Mutations in a minibinder against Lactobacillaceae thiamine-phosphate synthase

Target sequence: MKFQKEQLAAYFVAGSQDMIDGRQLPDVLKTAIAGGITAFQYREKGPQALSGAAKLKLGGILRELCKQAKIPFIVDDDVELARQLDADGVHVGQSDEAIAKVIDEAPDMIIGYSCHTLVQIQKANVLSAVDYIGSGPIFPTISKADADPAVGTGGLTKLVNASVKPIVAIGGISLANLDEIKATGAAGAAVISLLTRAKDIKSAATTIRQAFSNKS

Starting binder sequence: SLIEEITRLIEKLLEKMEEGERRQQRTGNEEDEEEIVALVKPNVYLQRRLQRLREEEEEEERRRRQ

Structure prediction before any mutation:
């Protein structure tokens, strides 16, 4: 699958560790797809994350859902897992070593890269294999006691203007602040809990998708 | 070559930006942040020029393969 900037509009990120109230990630993903999400990242991180065969088995189910919906299936960090799942791409956090490794090992995949400062953006601009940038947190988040400083919409605008690649915003995003994020020139919003904790997952996904639609 | 020259200029600008970021992290000084910001526009200009030159090189190679 070739990368298109419009695939960043409603970018759902989740793993099994993000499920609440007995929800199952395949069912949540089906509902989010029905709501119009434009990409999915499979991300298993933290002490409750799956590993090994269980991570692979769940990944296969999610991969098939994304394939049927014709949206990119992106794997967090793990190039070998991405290959095993026939993923469309890989996304890696800010690390000179990690991005160089992914570019070397998976140059044909969609490659996403986290960048949070002007310097990181400028360094990423020369990496021709990197398709898109993830930047945040945009707003303060309660999920981390020692959370990184929010870049704000002013900071995000500066990052967008410095980037030759599309930026998807992440961190502290709510249905109420989507218009502010759109105004920065960001191509979309990447969300975890906004969808996994939503009372109406389909409606929340539709709202995000509509906020970043390319209507004239 | 022009591509090599522009690549070297981009590398020099990136080095200056990285040093400014290290100083800003040590000091929190607004002047160090302003130095980084001032380098963004010229660096973006060079990066876009490099991209266009690489696209021209790819097109020229495609013609030679025909």
């Amino acid at each position: 699958m070739k990368f298109q900037k419009e695939q960043l509009a409603a970018y759902f990120v989740a793993g099994s560790q993000d499920m609440i109230d007995g929800r199952q990630l395949p069912d949540v993903l089906k509902t989010a797809i029905a709501g119009g999400i434009t990409a999915f990242q499979y991300r298993e991180k933290g002490p409750q994350a799956l590993s090994g065969a269980a991570k692979l088995k769940l990944g296969g189910i999610l991969r098939e859902l994304c394939k049927q919906a014709k949206i990119p299936f992106i794997v967090d960090d793990d190039v070998e897992l991405a290959r095993q799942l026939d993923a469309d791409g890989v996304h890696v956090g800010q690390s000179d070593e990690a991005i160089a490794k992914v570019i070397d090992e998976a140059p044909d995949m969609i490659i996403g890269y986290s960048c949070h400062t002007l310097v990181q953006i400028q360094k990423a601009n020369v990496l021709s294999a990197v398709d898109y940038i993830g930047s945040g947190p945009i707003f303060p988040t309660i999920s981390k006691a020692d959370a990184d400083p929010a870049v704000g919409t002013g900071g995000l605008t500066k990052l967008v203007n410095a980037s030759v690649k599309p930026i998807v915003a992440i961190g502290g995003i709510s249905l109420a602040n989507l218009d502010e994020i759109k105004a920065t020139g960001a191509a979309g919003a990447a969300v975890i809990s906004l969808l996994t904790r939503a009372k109406d997952i389909k409606s929340a996904a539709t709202t995000i998708r509509q906020a970043f639609s390319n209507k004239s | 070559s022009l591509i090599e020259e522009i690549t070297r200029l981009i590398e020099k600008l990136l080095e200056k930006m990285e040093e400014g970021e290290r100083r800003q992290q040590r000091t929190g000084n607004e002047e160090d942040e302003e130095e980084i910001v001032a380098l963004v526009k010229p660096n973006v200009y060079l990066q876009r020029r490099l991209q266009r030159l690489r696209e021209e090189e790819e097109e020229e190679e495609r013609r030679r393969r025909q």

Every structure and binding effect described here was predicted by computation, and none was measured.

Mutant 1. What happened to predicted binding with V37E was that it went up. Val37, on the binder's second helix, had only grazed the target's Leu118. The longer glutamate rested against both Leu118 and Lys158 and formed a salt bridge with the lysine. The gain probably came from combining a carbon stem that could lie along the leucine with a negative tip that reached a positive charge. This mutant became the best design so far.

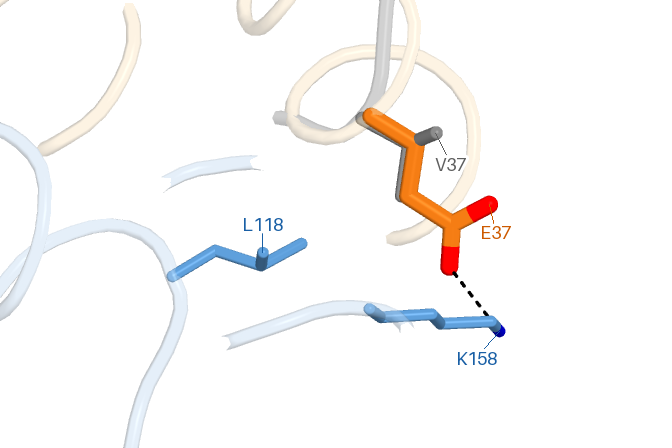
V37E beside the target's Leu118 and Lys158, with the old side chain in gray, the new one in orange and target residues in blue. Each close-up shows one of several predicted models, with close polar atoms joined by dashes; only those that persist from model to model count as bonds in the text.

Mutant 2. With L2E and E11H introduced, the predicted affinity of the binder for the target held about steady. Both positions lay on the binder's first helix, and neither kept up a contact with the target before or after mutation, which fitted the lack of effect. Neither mutation was retained.

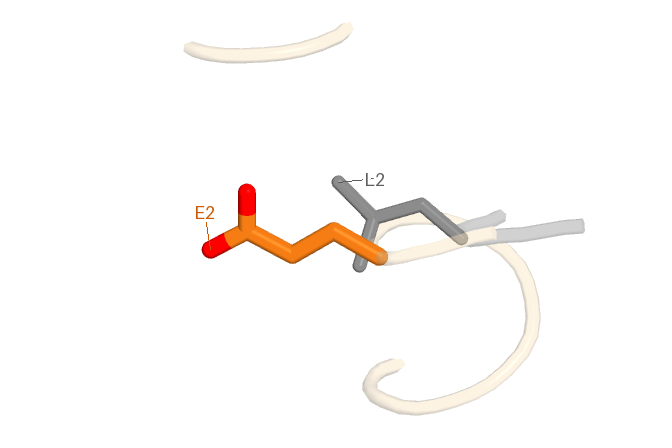
L2E, with no target residue near enough to be drawn.

Mutant 3. For E21F, the computed verdict was a large loss. Glu21, on the binder's first helix, had hydrogen-bonded to the target's loop residue Thr117 and leaned on Val119. The mutant could not be placed reliably on the target. Phenylalanine has no group to replace that hydrogen bond, and its ring may also have been too bulky for the site. Glu21 stayed.

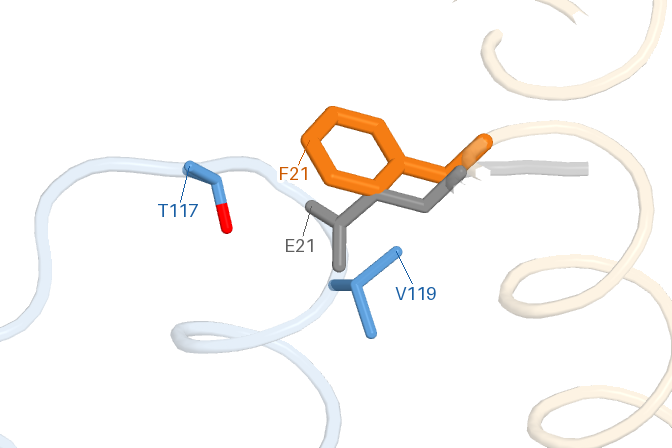
E21F with the target's Thr117 and Val119.

Mutant 4. With L14I and V40A, the modelled affinity fell steeply. Leu14 on the binder's first helix had lain against the target's Gln122 and Lys123, and Val40 on the second against Leu118 and Ala162. No dependable complex emerged. Reshaping one side chain while shortening the other may have loosened both helices at once, but the loss could not be assigned to either mutation. The pair was dropped.

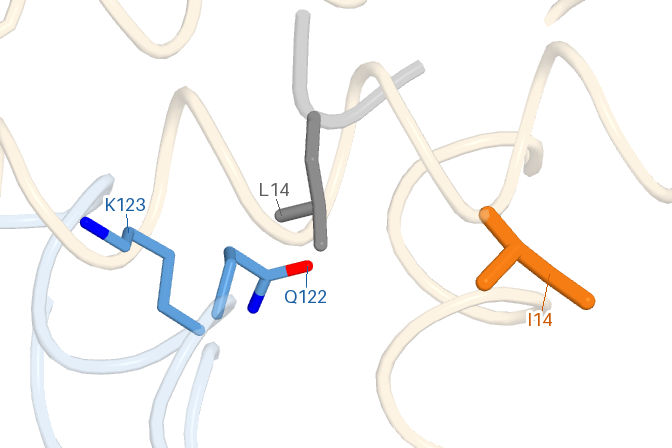
L14I, laid onto the earlier design's pose, with the target's Gln122 and Lys123.

Mutant 5. What E37K and Q51L did to predicted binding was to lower it. The binder's Lys37 put a positive charge near the target's Lys158, where the salt bridge had been. Farther along the second helix, Leu51 settled on the target's Val164, which Gln51 had only brushed, while the binder's Arg48 lost its contact with that valine. Charge repulsion was the likeliest cause, although it was not tested alone. Both mutations were discarded.

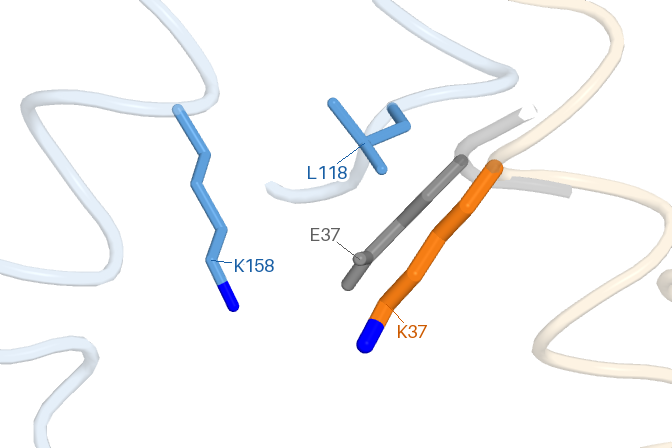
E37K with the target's Leu118 and Lys158.

Mutant 6. With E37D and V40Q introduced, the computed affinity fell sharply, and the binder's position became uncertain. Aspartate kept the charge at binder position 37 but had less reach toward the target's Lys158 and less carbon to lay on Leu118. Glutamine brought a longer, polar side chain to where Val40 had met the target's nonpolar Leu118 and Ala162. Either could have been responsible, and neither was kept.

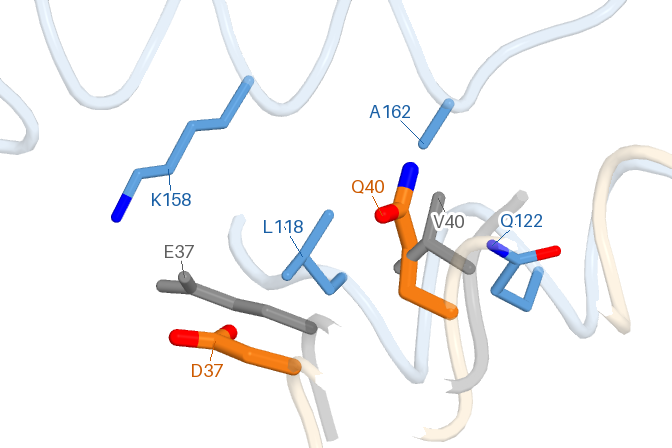
V40Q and E37D with the target's Leu118, Gln122, Lys158 and Ala162.

Mutant 7. The predicted verdict on E37Q with Q47H was a loss. Glutamine at binder position 37 preserved the length of glutamate but lacked the charge for a salt bridge. The binder's Gln47, on the second helix, had hydrogen-bonded to the target's Asn125 and the backbone of Gln122, and had rested on Asn125 and Val126. A stiffer histidine ring might not have reproduced that arrangement, but there was no trustworthy pose in which to check. Glu37 and Gln47 remained.

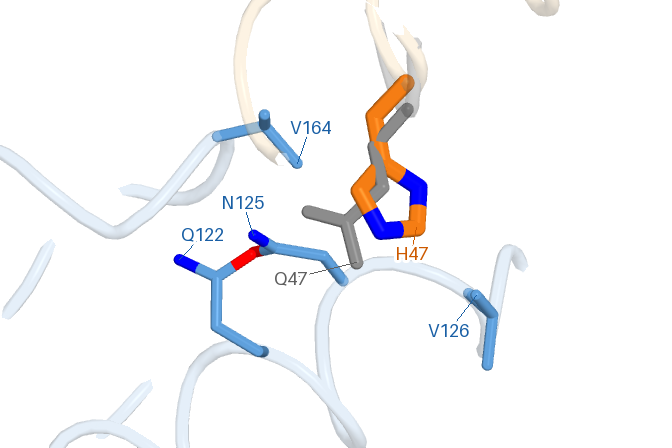
Q47H with the target's Gln122, Asn125, Val126 and Val164.

Mutant 8. With L14I and Q51I, the predicted affinity rose. The binder's Ile14 touched the same target residues as leucine had, Gln122 and Lys123, while Ile51 turned a glancing contact with Val164 into hydrophobic packing. That packing was the more visible change, though its contribution was not isolated. The result also showed that L14I was tolerable outside the pairing of mutant 4. This became the best design so far.

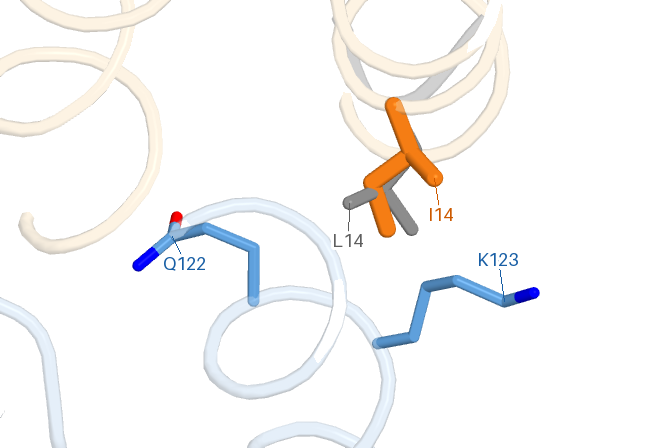
L14I with the target's Gln122 and Lys123.

Mutant 9. What happened to modelled binding with I10E and E21D was that it dropped a long way. No credible pose was found. Ile10, on the binder's first helix, had only skimmed the target's Val126, and a charge there may have suited neither that valine nor the binder's own packing. Aspartate at binder position 21 may have been too short to hydrogen-bond to the target's Thr117. Both mutations were rejected.

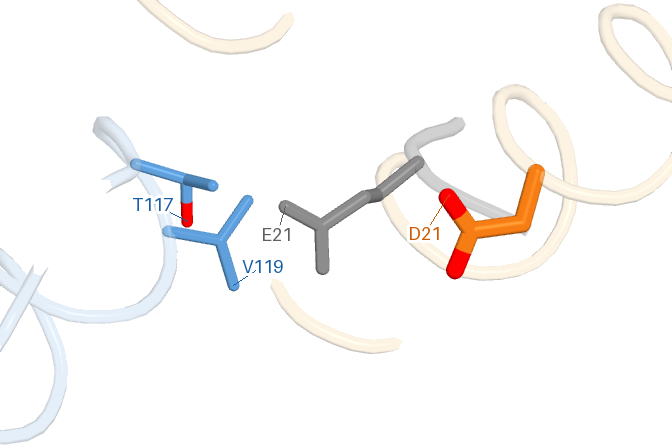
E21D, laid onto the earlier design's pose, with the target's Thr117 and Val119.

Mutant 10. With I36E introduced, the predicted affinity fell heavily, and the complex could not be modelled with confidence. Ile36, on the binder's second helix, had sat against the target's Leu118. Glutamate had helped one position along, where Lys158 offered a counter-charge, but here it probably brought an unpaired charge into a hydrophobic contact. Ile36 stayed.

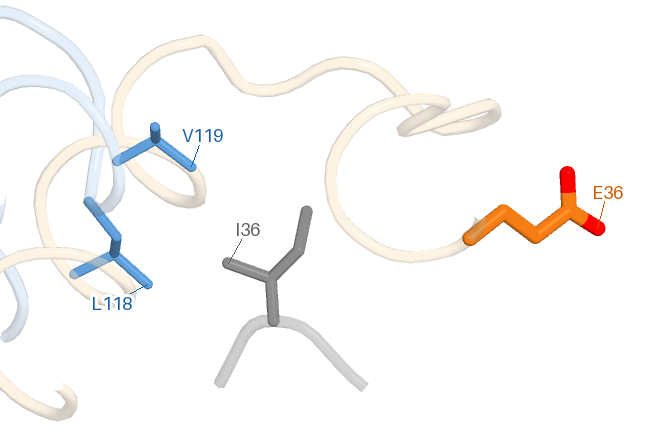
I36E, laid onto the earlier design's pose, with the target's Leu118 and Val119.

Mutant 11. For M17A, the computed verdict was a gain. Met17, on the binder's first helix, had been lying against the target's Gln122, whereas alanine met Val119. The second helix adjusted too. Its Glu37 regained contact with the target's Leu118, its Asn43 switched hydrogen-bond partner from Gln122 to Asn125, and its Gln47 lost the bonds to Asn125 and the Gln122 backbone. Removing a long, flexible side chain may have let the helices seat better, though these mixed changes did not clearly explain the gain. This became the best design so far.

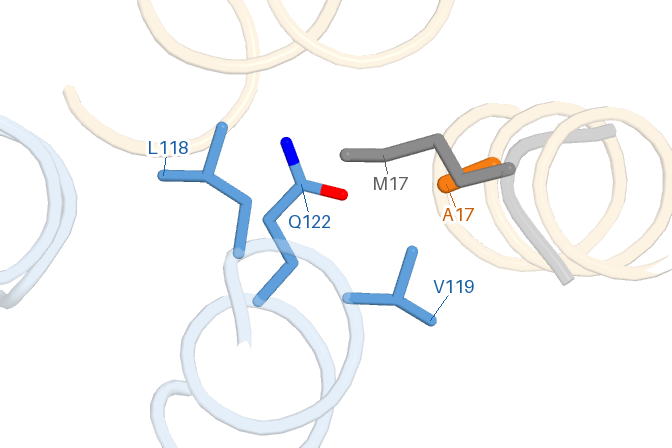
M17A with the target's Leu118, Val119 and Gln122.

Mutant 12. With E31K and V40A, the modelled affinity rose. Binder position 31, early in the second helix, had no lasting target contact as either residue. Ala40 met the target's Gln122 instead of Leu118 and Ala162, and the backbone of the binder's Ile36 gained a hydrogen bond to Gln122, suggesting a closer approach. Since L14I and V40A together had fared badly in mutant 4, their effect seemed to depend on the rest of the binder, which now also carried Ala17, Lys31 and Ile51. Both new mutations entered the best design so far.

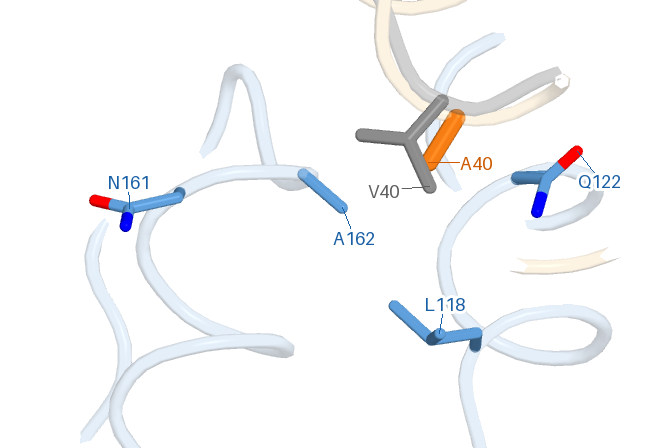
V40A with the target's Leu118, Gln122, Asn161 and Ala162.

Mutant 13. What N29D did to predicted binding was to leave it about where it was. The position lay in the loop between the binder's helices, and neither side chain engaged the target steadily, so the added charge had no evident partner. Asn29 was kept.

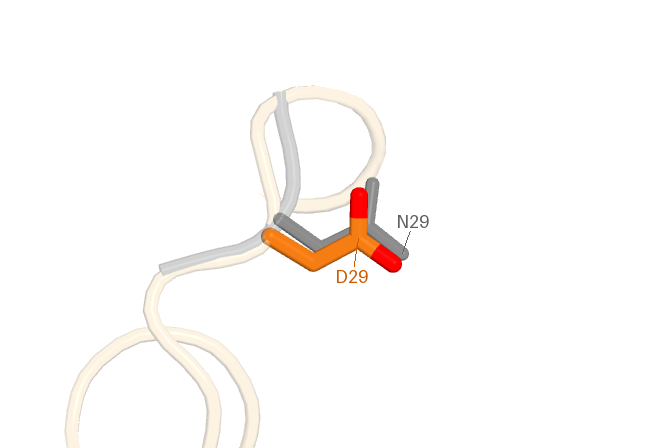
N29D, with no target residue within drawing range.

Mutant 14. With P42V and R54K introduced, the computed affinity rose. Neither position on the binder's second helix held a target contact before or after, and the binder's Ile36 actually lost its contact with the target's Val119 and its backbone hydrogen bond to Gln122. The contacts therefore did not explain the gain. Replacing proline, which interrupts a helix's backbone hydrogen bonding, may have steadied the fold, but P42V was not tested alone. Both mutations were carried into the best design so far.

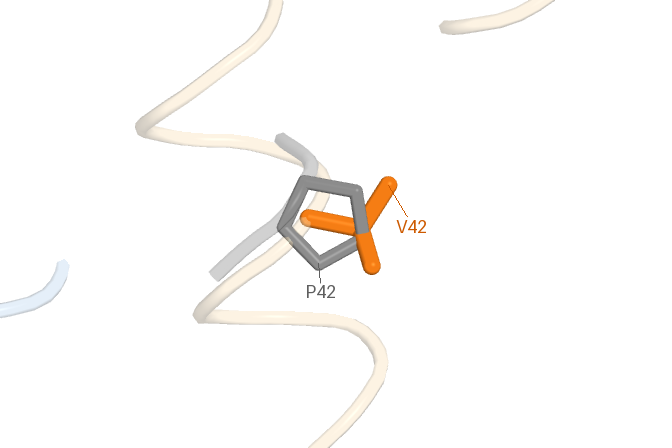
P42V, with no target residue close enough to show.

Mutant 15. The predicted verdict on A40D was a large loss. The binder's Ala40 had been tucked against the target's Leu118 and Gln122, and the mutant gave no reliable pose. Burying a charge in that close contact was probably costly, in keeping with the poor result of the mutant carrying glutamine there. Ala40 stayed.

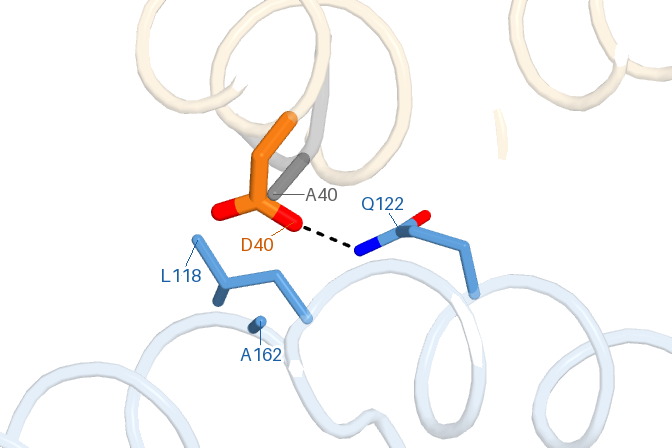
A40D with the target's Leu118, Gln122 and Ala162.

The best design overall was mutant 14, carrying L14I, M17A, E31K, V37E, V40A, P42V, Q51I and R54K. It was predicted to bind far better than the starting design, with a confidently modelled interface.

Final binder sequence: SLIEEITRLIEKLIEKAEEGERRQQRTGNEKDEEEIEALAKVNVYLQRRLIRLKEEEEEEERRRRQ

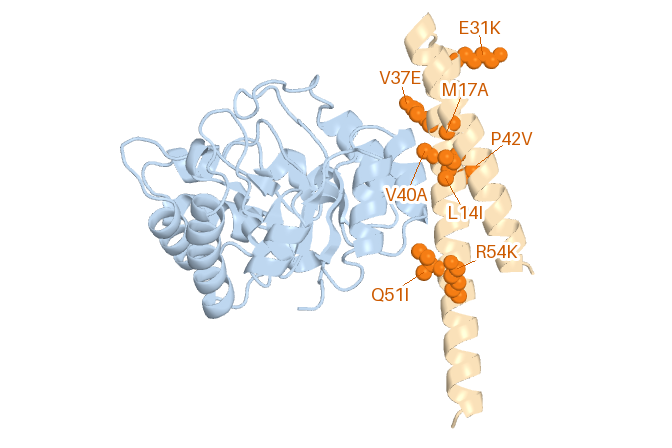
The whole final complex, with the target in pale blue, the binder in pale orange and side chains that differ from the start as orange spheres.

The predictions favored nonpolar side chains along the binder's two helices: Ile14 against the target's Gln122 and Lys123, Ile36 against Leu118, Val44 against Ala162 and Ile51 against Val164. They favored alanine at binder position 17 and, in the later background, at position 40. Among polar residues, the binder's Glu18 and Glu37 paired with the target's Lys123 and Lys158, Glu21 hydrogen-bonded to Thr117, and Asn43 and Gln47 bonded around Gln122 and Asn125, although Glu18, Asn43 and Val44 were never varied. The clearest changes to avoid were acidic residues at binder positions 36 and 40 and phenylalanine at 21. Paired mutations also argued, less directly, against shortening Glu21 or Glu37, removing or reversing the charge at 37, or placing glutamine at 40.